Student: How can a nanobody grip a site where lysines and arginines lie among aromatic and aliphatic side chains? The target is the DNA replication and repair protein RecF from Pseudoalteromonas atlantica.

Target: MKLDSVQIRNLRNLQHVTFKPSHGVNFILGINGSGKSSILEAIHYLGFGRSFRTSKHKNVIQNEQESFTVFCECLEDSTTQRLGLSRSINDTVSVSINGIKGNKVSDLVSLLPVQIFTPQSSDILLGAPKLRRKYIDWCLFHVEHSFLTCSNAYSRLLKHNNALCRKQQVGYANPQRVYWTDLLAQYGSELTEFRNAMMTRLIPLITSNLAQFLPEFCVEISYYRGWEKGLELNEALTKSADRDYKNGYISVGPHKADVRFKISGKPAQEVLSRGQLRMLVAALQLATTQCLMSYTQKTCIFLLDDVGAELDAAKREVFIDRLLESNTQLFVTAIEEHQLEFIDKYQNKKMFHVEHGQVREES

Starting nanobody: EVQLVESGGGLVQPGRSLTLSCAASGFTFHYYDYSWYRQAPGKQRELVAFIYGDSTIEGDSVKGRFTISRDNAKNSIYLQMNSLRPEDTALYYCAAETISMDYQEVSMDYWGQGTQVTVSS

The predicted pose of the binder on its target:
Amino acid sequence: MKLDSVQIRNLRNLQHVTFKPSHGVNFILGINGSGKSSILEAIHYLGFGRSFRTSKHKNVIQNEQESFTVFCECLEDSTTQRLGLSRSINDTVSVSINGIKGNKVSDLVSLLPVQIFTPQSSDILLGAPKLRRKYIDWCLFHVEHSFLTCSNAYSRLLKHNNALCRKQQVGYANPQRVYWTDLLAQYGSELTEFRNAMMTRLIPLITSNLAQFLPEFCVEISYYRGWEKGLELNEALTKSADRDYKNGYISVGPHKADVRFKISGKPAQEVLSRGQLRMLVAALQLATTQCLMSYTQKTCIFLLDDVGAELDAAKREVFIDRLLESNTQLFVTAIEEHQLEFIDKYQNKKMFHVEHGQVREES
Amino acid sequence: EVQLVESGGGLVQPGRSLTLSCAASGFTFHYYDYSWYRQAPGKQRELVAFIYGDSTIEGDSVKGRFTISRDNAKNSIYLQMNSLRPEDTALYYCAAETISMDYQEVSMDYWGQGTQVTVSS
């Protein structure tokens, strides 16, 4: 789906904002503190059910307000969809789909594939393996309809199995421990099969994109599933059991998985400059966008926060061009108009100016 | 205010059936996943069953006898307990947990006060 209209209420400095984006590329100009990133945060909230800027929903609500609301109208196959999300200080969440309330957040998020590129996006490479698992799992969520159920079951079983390890650590053996560990292995194996298949799809796309963004490097991409080669997951869980009971947690499985990027045998983050790491991230996010379009024909909404500071002009233009070729609706923020001088070539575009939490379309 | 209120407990003979209910209020019901736990006197709290989306998982000691379900229209969670045994005697709790969009974290626990089930001749 592509956004036809967006309405934002009581989100940070955005008291009441309405605008009608282009289905192509939307440029959002404003100084720092004007509200341009808050517009991206609103759209991101529709696609993730949470903010990319804060884990605390109260920080997203405008001062002295009890809730924020984001509403959009989307076009899909000549049919208009009306989607809304509201979240209150007391953490009441309301999701509306075509005027019908009582929907799950996952129902809303599944309709609107959203990705974001920010100054912090290099954390995918520099941060903990959890961020690289989230990268894969975002693509799986939108491509594999059975993935969410499997992932949720695994997470819940992992929480329970960790609790059993802590009880065993203090001398309380649970007679059902093998039953719960076997279920963990069953869902963990299924989750790993999903991720292996997704990595098989993504690696060629990432490699092709890297030939354009980092042609001077050969980046080796591998997936570590979270336990040693040659074992089934239940065998690995049995082998680690004494350590897991001593330590009070499950130490093997897909929750320990990682995506590894190496150049000449060294971690890529030890070889690449900050600017080169941003190019690797761009290649990764372009690959998931390409995968989404290839397997689902879904429109990705792509948010580029502060693109002028993150990419040089030539790389910016190539990245935007490749995203648009992948059936993407773009929202690009910038501080200064000169950072966007290449935009005259785009036919389907709009320019917006943001001042003091107000949005004005440039005619 | 978030509330989970269990009901339907009582004294029942071995081999009989009982249905527990958990009424949820003060939050968006379908946003959460739900579980039943139990705790017998002098024993640790035990996970009985949980429901996530349209799927359920039951503990080994109750598999084939207990079924967790939900009714979104009534904002209620149920535990159908068949073929009850004396060892099922416990205080039964309903719990709600947030679905994390990270798919690997469960972030919020709400608990009811519990309903007593006693299985005795």
């Amino acid at each position: 789906m592509k956004l036809d209209s967006v309405q934002i209420r009581n989100l940070r400095n955005l008291q009441h904002v309405t605008f009608k984006p282009s289905h192509g590329v939307n440029f959002i100009l404003g100084i720092n503190g004007s509200g341009k990133s808050s517009i991206l945060e609103a759209i991101h909230y529709l696609g993730f059910g949470r903010s990319f800027r804060t884990s605390k929903h109260k920080n997203v609500i405008q001062n002295e307000q009890e809730s924020f609301t984001v509403f959009c109208e989307c076009l899909e196959d000549s049919t208009t969809q009306r989607l809304g999300l509201s979240r209150s200080i007391n953490d009441t969440v309301s999701v509306s789909i075509n005027g019908i309330k009582g929907n799950k957040v996952s129902d809303l998020v599944s309709l609107l594939p959203v990705q974001i590129f920010t100054p912090q996006s290099s954390d995918i490479l520099l941060g903990a393996p959890k961020l690289r698992r989230k990268y894969i799992d975002w693509c799986l969520f939108h491509v594999e309809h059975s993935f969410l159920t499997c992932s949720n079951a695994y997470s819940r079983l992992l929480k329970h199995n960790n609790a059993l390890c802590r009880k065993q650590q203090v001398g309380y053996a649970n007679p059902q421990r093998v039953y719960w560990t076997d279920l963990l292995a069953q869902y963990g194996s299924e989750l790993t099969e999903f991720r292996n298949a997704m990595m098989t799809r993504l690696i060629p796309l990432i490699t092709s994109n890297l030939a354009q963004f980092l042609p001077e490097f050969c980046v080796e991409i591998s997936y570590y599933r979270g336990w040693e080669k040659g074992l089934e997951l239940n065998e690995a869980l049995t082998k680690s059991a004494d350590r897991d009971y001593k330590n009070g947690y499950i130490s093997v499985g897909p929750h320990k998985a990682d995506v590894r990027f190496k150049i000449s045998g060294k971690p890529a983050q030890e070889v690449l400059s900050r600017g080169q790491l941003r190019m690797l991230v761009a290649a990764l996010q372009l690959a998931t966008t390409q995968c989404l379009m290839s397997y689902t024909q879904k429109t990705c909404i792509f948010l580029l926060d502060d693109v002028g500071a993150e990419l040089d002009a030539a790389k910016r233009e190539v990245f935007i061009d490749r995203l648009l070729e992948s059936n993407t609706q773009l929202f690009v923020t910038a501080i200064e108009e000169h950072q966007l001088e290449f935009i005259d070539k785009y036919q389907n575009k709009k320019m917006f100016h943001v001042e003091h939490g107000q949005v004005r379309e440039e005619s | 205010e978030v509330q989970l209120v269990e009901s339907g407990g009582g004294l029942v003979q071995p081999g009989r059936s009982l249905t527990l209910s958990c009424a949820a209020s003060g939050f968006t019901f379908h946003y959460y996943d739900y579980s039943w736990y139990r705790q017998a006197p002098g024993k640790q709290r035990e996970l009985v069953a949980f429901i996530y989306g349209d799927s359920t998982i039951e503990g080994d000691s109750v598999k084939g006898r207990f079924t967790i379900s939900r009714d979104n229209a009534k904002n209620s969670i149920y535990l159908q307990m068949n073929s009850l045994r004396p060892e099922d005697t416990a205080l039964y709790y309903c719990a709600a947990e947030t679905i994390s969009m990270d798919y690997q974290e469960v972030s919020m626990d709400y608990w009811g006060q519990g309903t007593q089930v006693t299985v005795s001749s």

Tutor: It has to accommodate both charge and nonpolar surface. All structures and outcomes here come from computation, not experiment. Numbering runs sequentially along each chain, and each step modifies the parent sequence, the best nanobody so far.

Student: What does tyrosine 103 to valine do in CDR3?

Tutor: It is predicted to be neutral, so the parent sequence stays. Tyrosine lies against target Asp137, Phe141, Phe147 and Leu148. With valine the pose shifts, and the residue meets target Ser155 and Leu158, suggesting that the ring's contacts are dispensable.

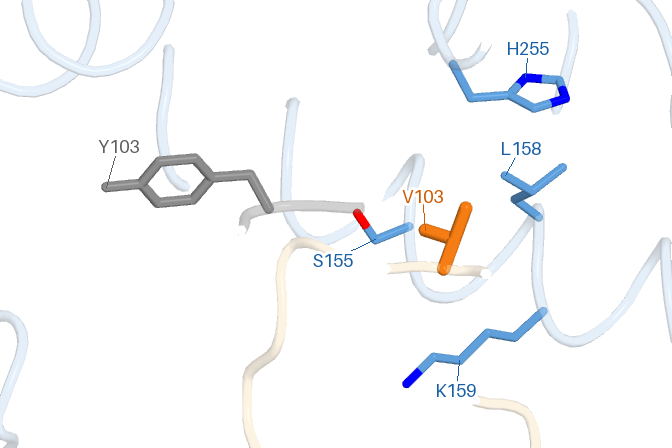
Tyrosine 103 to valine, overlaid near target Ser155 and Leu158, with the old side chain gray, the new orange and target residues blue. The close-ups each come from a single predicted structure, whose polar contacts are dashed; the text counts only contacts that most of the models share.

Student: And histidine 30 to asparagine, in CDR1?

Tutor: It outperforms the parent sequence in silico and is kept. Asparagine preserves the hydrogen bond to the backbone of target Gly102 while shedding histidine's packing against Gly102 and Lys104. A small polar group may be enough beside this loop.

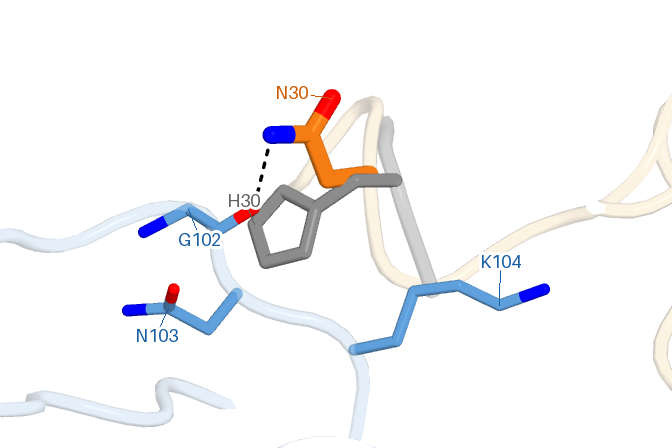
Histidine 30 to asparagine beside target Gly102, Asn103 and Lys104.

Student: What about isoleucine 57 to lysine, in CDR2?

Tutor: This is predicted to be severely deleterious and is dropped. Isoleucine rests on target Leu157, Trp180 and Tyr187. The lysine variant has no reliable pose, so the cost of burying a charge there is only a plausible explanation.

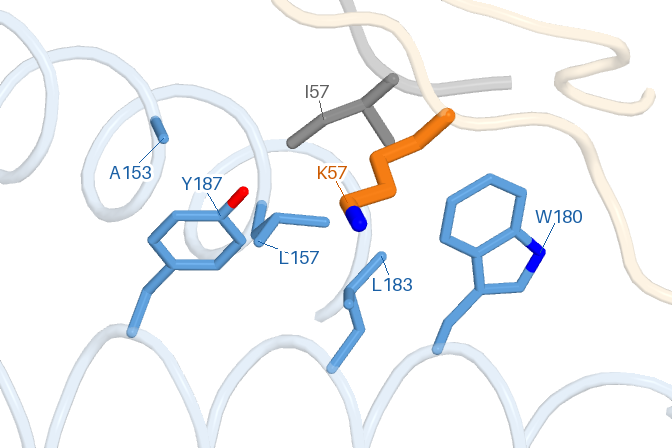
Isoleucine 57 to lysine with target Leu157, Trp180 and Tyr187.

Student: How does valine 106 to glutamate fare in CDR3?

Tutor: It slightly underperforms in silico and is set aside. Valine touches target Ser155 and Lys159, whereas glutamate finds no lasting partner. A nearby lysine does not guarantee a salt bridge.

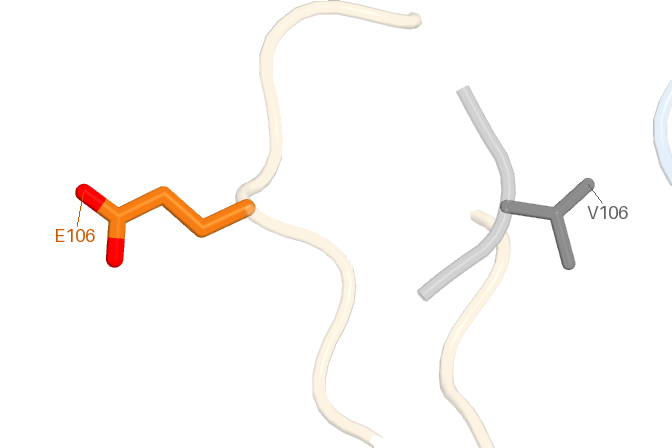
Valine 106 to glutamate, overlaid, with no target residue close enough to draw.

Student: What happens with asparagine 30 to tyrosine?

Tutor: The replacement is predicted to be harmful, so asparagine stays. Tyrosine keeps the backbone hydrogen bond to target Gly102 and adds packing there, but binder Asp33 trades its salt bridge with target Lys104 for one with Arg156. Both rings tried here trail asparagine, hinting that bulk is unwelcome.

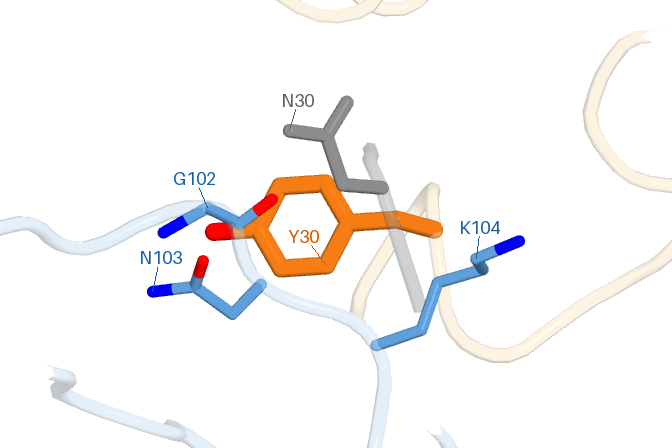
Asparagine 30 to tyrosine beside target Gly102, Asn103 and Lys104.

Student: And tyrosine 103 to threonine?

Tutor: It is predicted to be beneficial and joins the parent sequence. Tyrosine has no stable contact in this background, and threonine only grazes target Lys130. The benefit may be indirect: binder Met101 gains packing against target Ser106, and binder Gln104 a hydrogen bond to target Ser155.

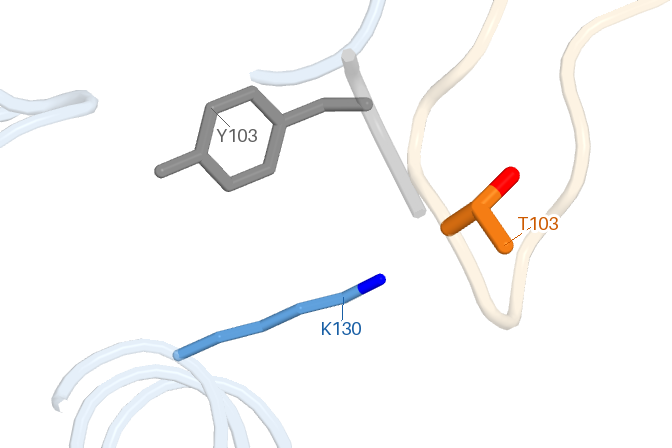
Tyrosine 103 to threonine, overlaid near target Lys130.

Student: What does methionine 101 to asparagine do in the same loop?

Tutor: It underperforms in silico and is not kept. Methionine lies against target Ser106 and Phe141. With asparagine the pose moves, and the residue's backbone hydrogen-bonds to target Ser151 and Ser155 instead. Those bonds apparently cannot replace nonpolar packing.

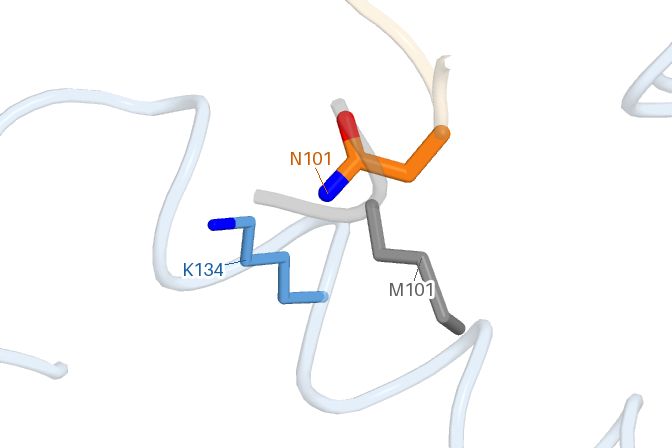
Methionine 101 to asparagine, overlaid near target Lys134.

Student: And methionine 101 to tryptophan?

Tutor: Tryptophan outperforms methionine in silico and is carried forward. It contacts target Phe48, Val109 and Phe141 and hydrogen-bonds to the Phe48 backbone. The indole probably suits this patch by combining a broad nonpolar face with a hydrogen bond donor.

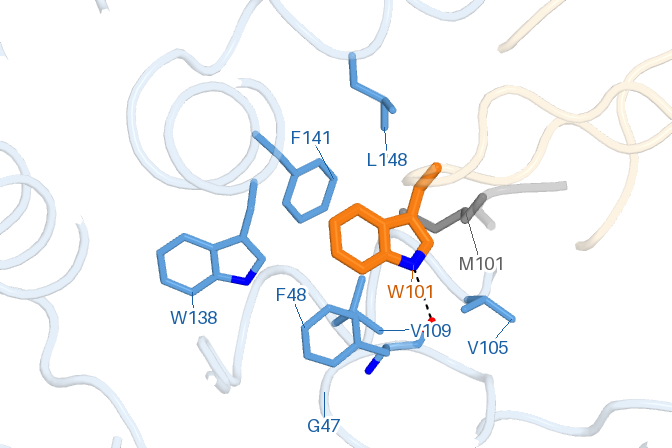
Methionine 101 to tryptophan among target Phe48, Val109, Trp138 and Phe141.

Student: What does valine 106 to glutamate do in this parent sequence?

Tutor: It is predicted to be very harmful, and valine remains. Valine now sits against target Ser155, Arg156 and Lys159, while glutamate merely brushes Ser55. Hydrogen bonds from binder Tyr37 to target Arg156 and from binder Glu46 to target Gln176 also vanish. The same replacement may cost more when there is more packing to lose.

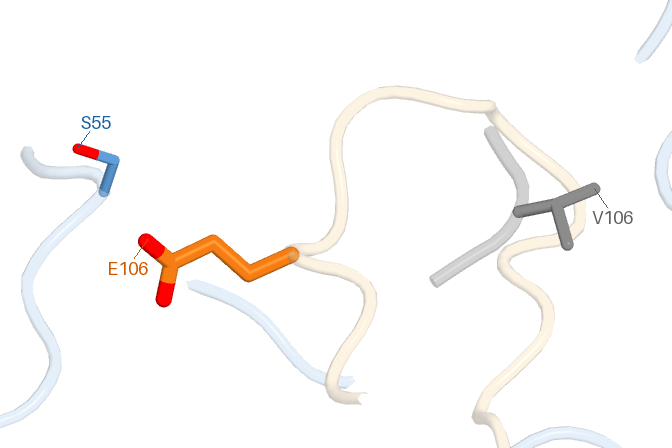
Valine 106 to glutamate, overlaid near target Ser55.

Student: What about combining asparagine 30 to glutamine, glutamate 58 to tryptophan and aspartate 102 to leucine?

Tutor: Together they underperform in silico, and none is kept. In CDR3, Leu102 gives up aspartate's salt bridge with target Arg50 for packing against Phe48, Lys134, Asp137 and Trp138. Binder Gln30 hydrogen-bonds to the backbone of target Asn103, and Trp58 in CDR2 retains a backbone bond to target Tyr179. The lost charge pair may matter, but no replacement can be blamed alone.

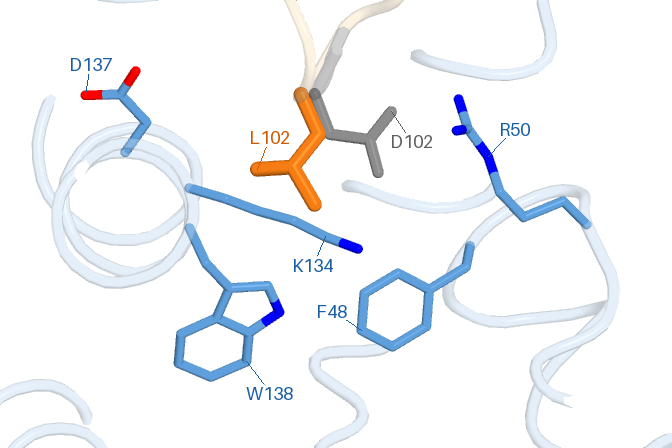
Aspartate 102 to leucine among target Phe48, Arg50, Lys134, Asp137 and Trp138.

Student: And glutamate 58 to methionine, glycine 59 to alanine and serine 100 to aspartate?

Tutor: This set is predicted to be helpful, and all three enter the parent sequence. In CDR2, Met58 keeps the backbone bond to target Tyr179, and Ala59 settles against target Trp180, which glycine hardly reaches. In CDR3, Asp100 forms a salt bridge with target Arg50, where serine has no steady partner. Either new contact could contribute, but their effects are not separated.

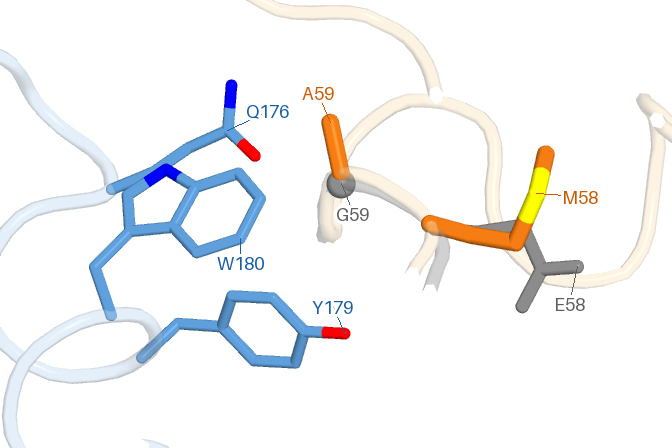
Glycine 59 to alanine and glutamate 58 to methionine beside target Gln176, Tyr179 and Trp180.

Student: How does tryptophan 101 to isoleucine fare?

Tutor: It is predicted to be deleterious, so tryptophan stays. Isoleucine still touches target Ser106 and Val109 but loses Phe48 and Phe141, along with the hydrogen bond. Nonpolar character alone seems insufficient without reach.

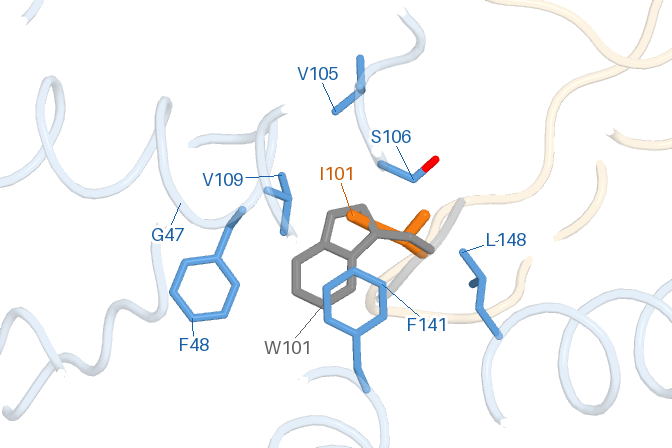
Tryptophan 101 to isoleucine among target Phe48, Ser106, Val109 and Phe141.

Student: What about tyrosine 32 to lysine, in CDR1?

Tutor: It is predicted to be harmless but no better, leaving the parent sequence unchanged. Tyrosine only skims target Lys104, and lysine only skims target Asp91, as might be expected at the edge of an interface.

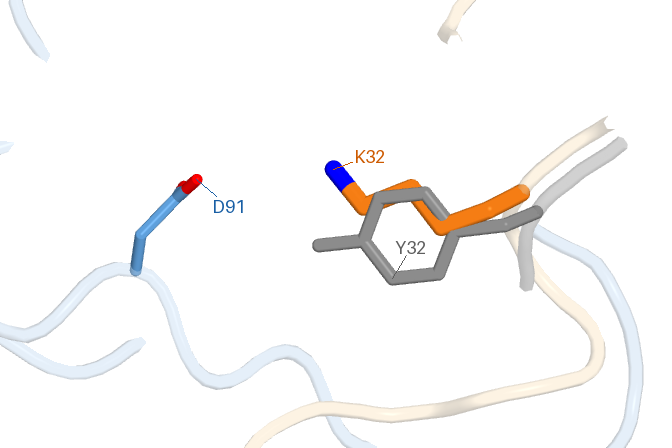
Tyrosine 32 to lysine near target Asp91.

Student: And glutamine 104 to threonine, in CDR3?

Tutor: Threonine underperforms slightly in silico and is dropped. Glutamine hydrogen-bonds to target Ser151, Asn152 and Ser155. Threonine makes only faint contact with the two serines, probably because it is too short to bond along that helix.

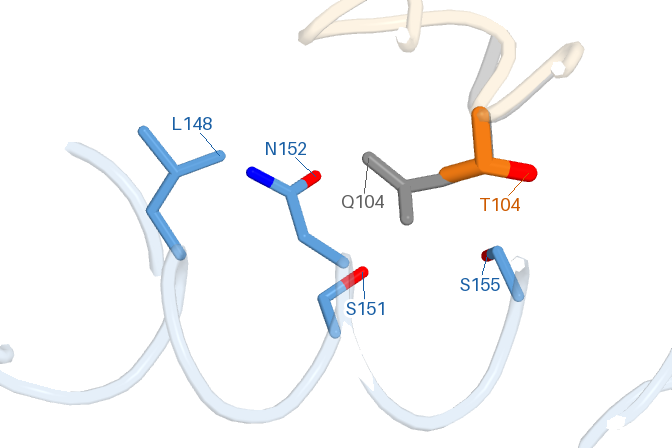
Glutamine 104 to threonine beside target Ser151, Asn152 and Ser155.

Student: Which design comes out best overall?

Tutor: The one carrying Asn30, Met58, Ala59, Asp100, Trp101 and Thr103. It far outperforms the start in silico, and its interface is predicted with confidence.

Best sequence: EVQLVESGGGLVQPGRSLTLSCAASGFTFNYYDYSWYRQAPGKQRELVAFIYGDSTIMADSVKGRFTISRDNAKNSIYLQMNSLRPEDTALYYCAAETIDWDTQEVSMDYWGQGTQVTVSS

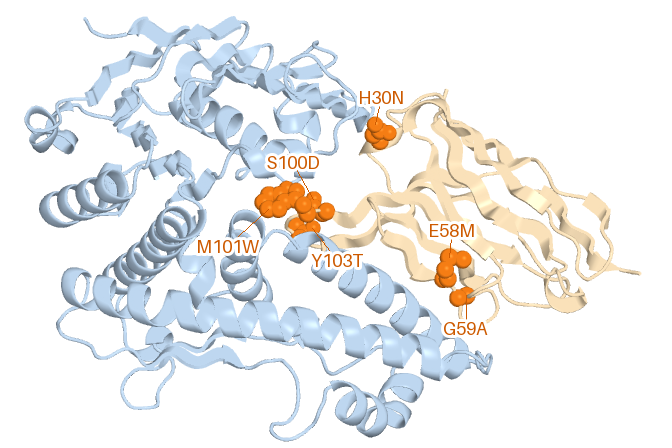
The whole final complex, with the target pale blue, the binder pale orange and side chains that differ from the start as orange spheres.

Student: So what does this target want from a binder?

Tutor: The predictions favor covering two nonpolar patches. Binder Trp101 supplies a large aromatic group against target Phe48, Val109 and Phe141, while binder Leu47, Ile57 and Ala59 gather around target Trp180.

Around those patches, the favored design pairs acids with the target's basic residues: binder Glu97 with Arg156, Asp100 with Arg50, and Asp102 with Arg50 and Lys134. The predictions also prefer a long polar glutamine at binder position 104, a compact nonpolar valine at 106, a small asparagine at 30 and threonine at 103. They argue against lysine at 57, glutamate at 106, rings at 30 and smaller side chains at 101.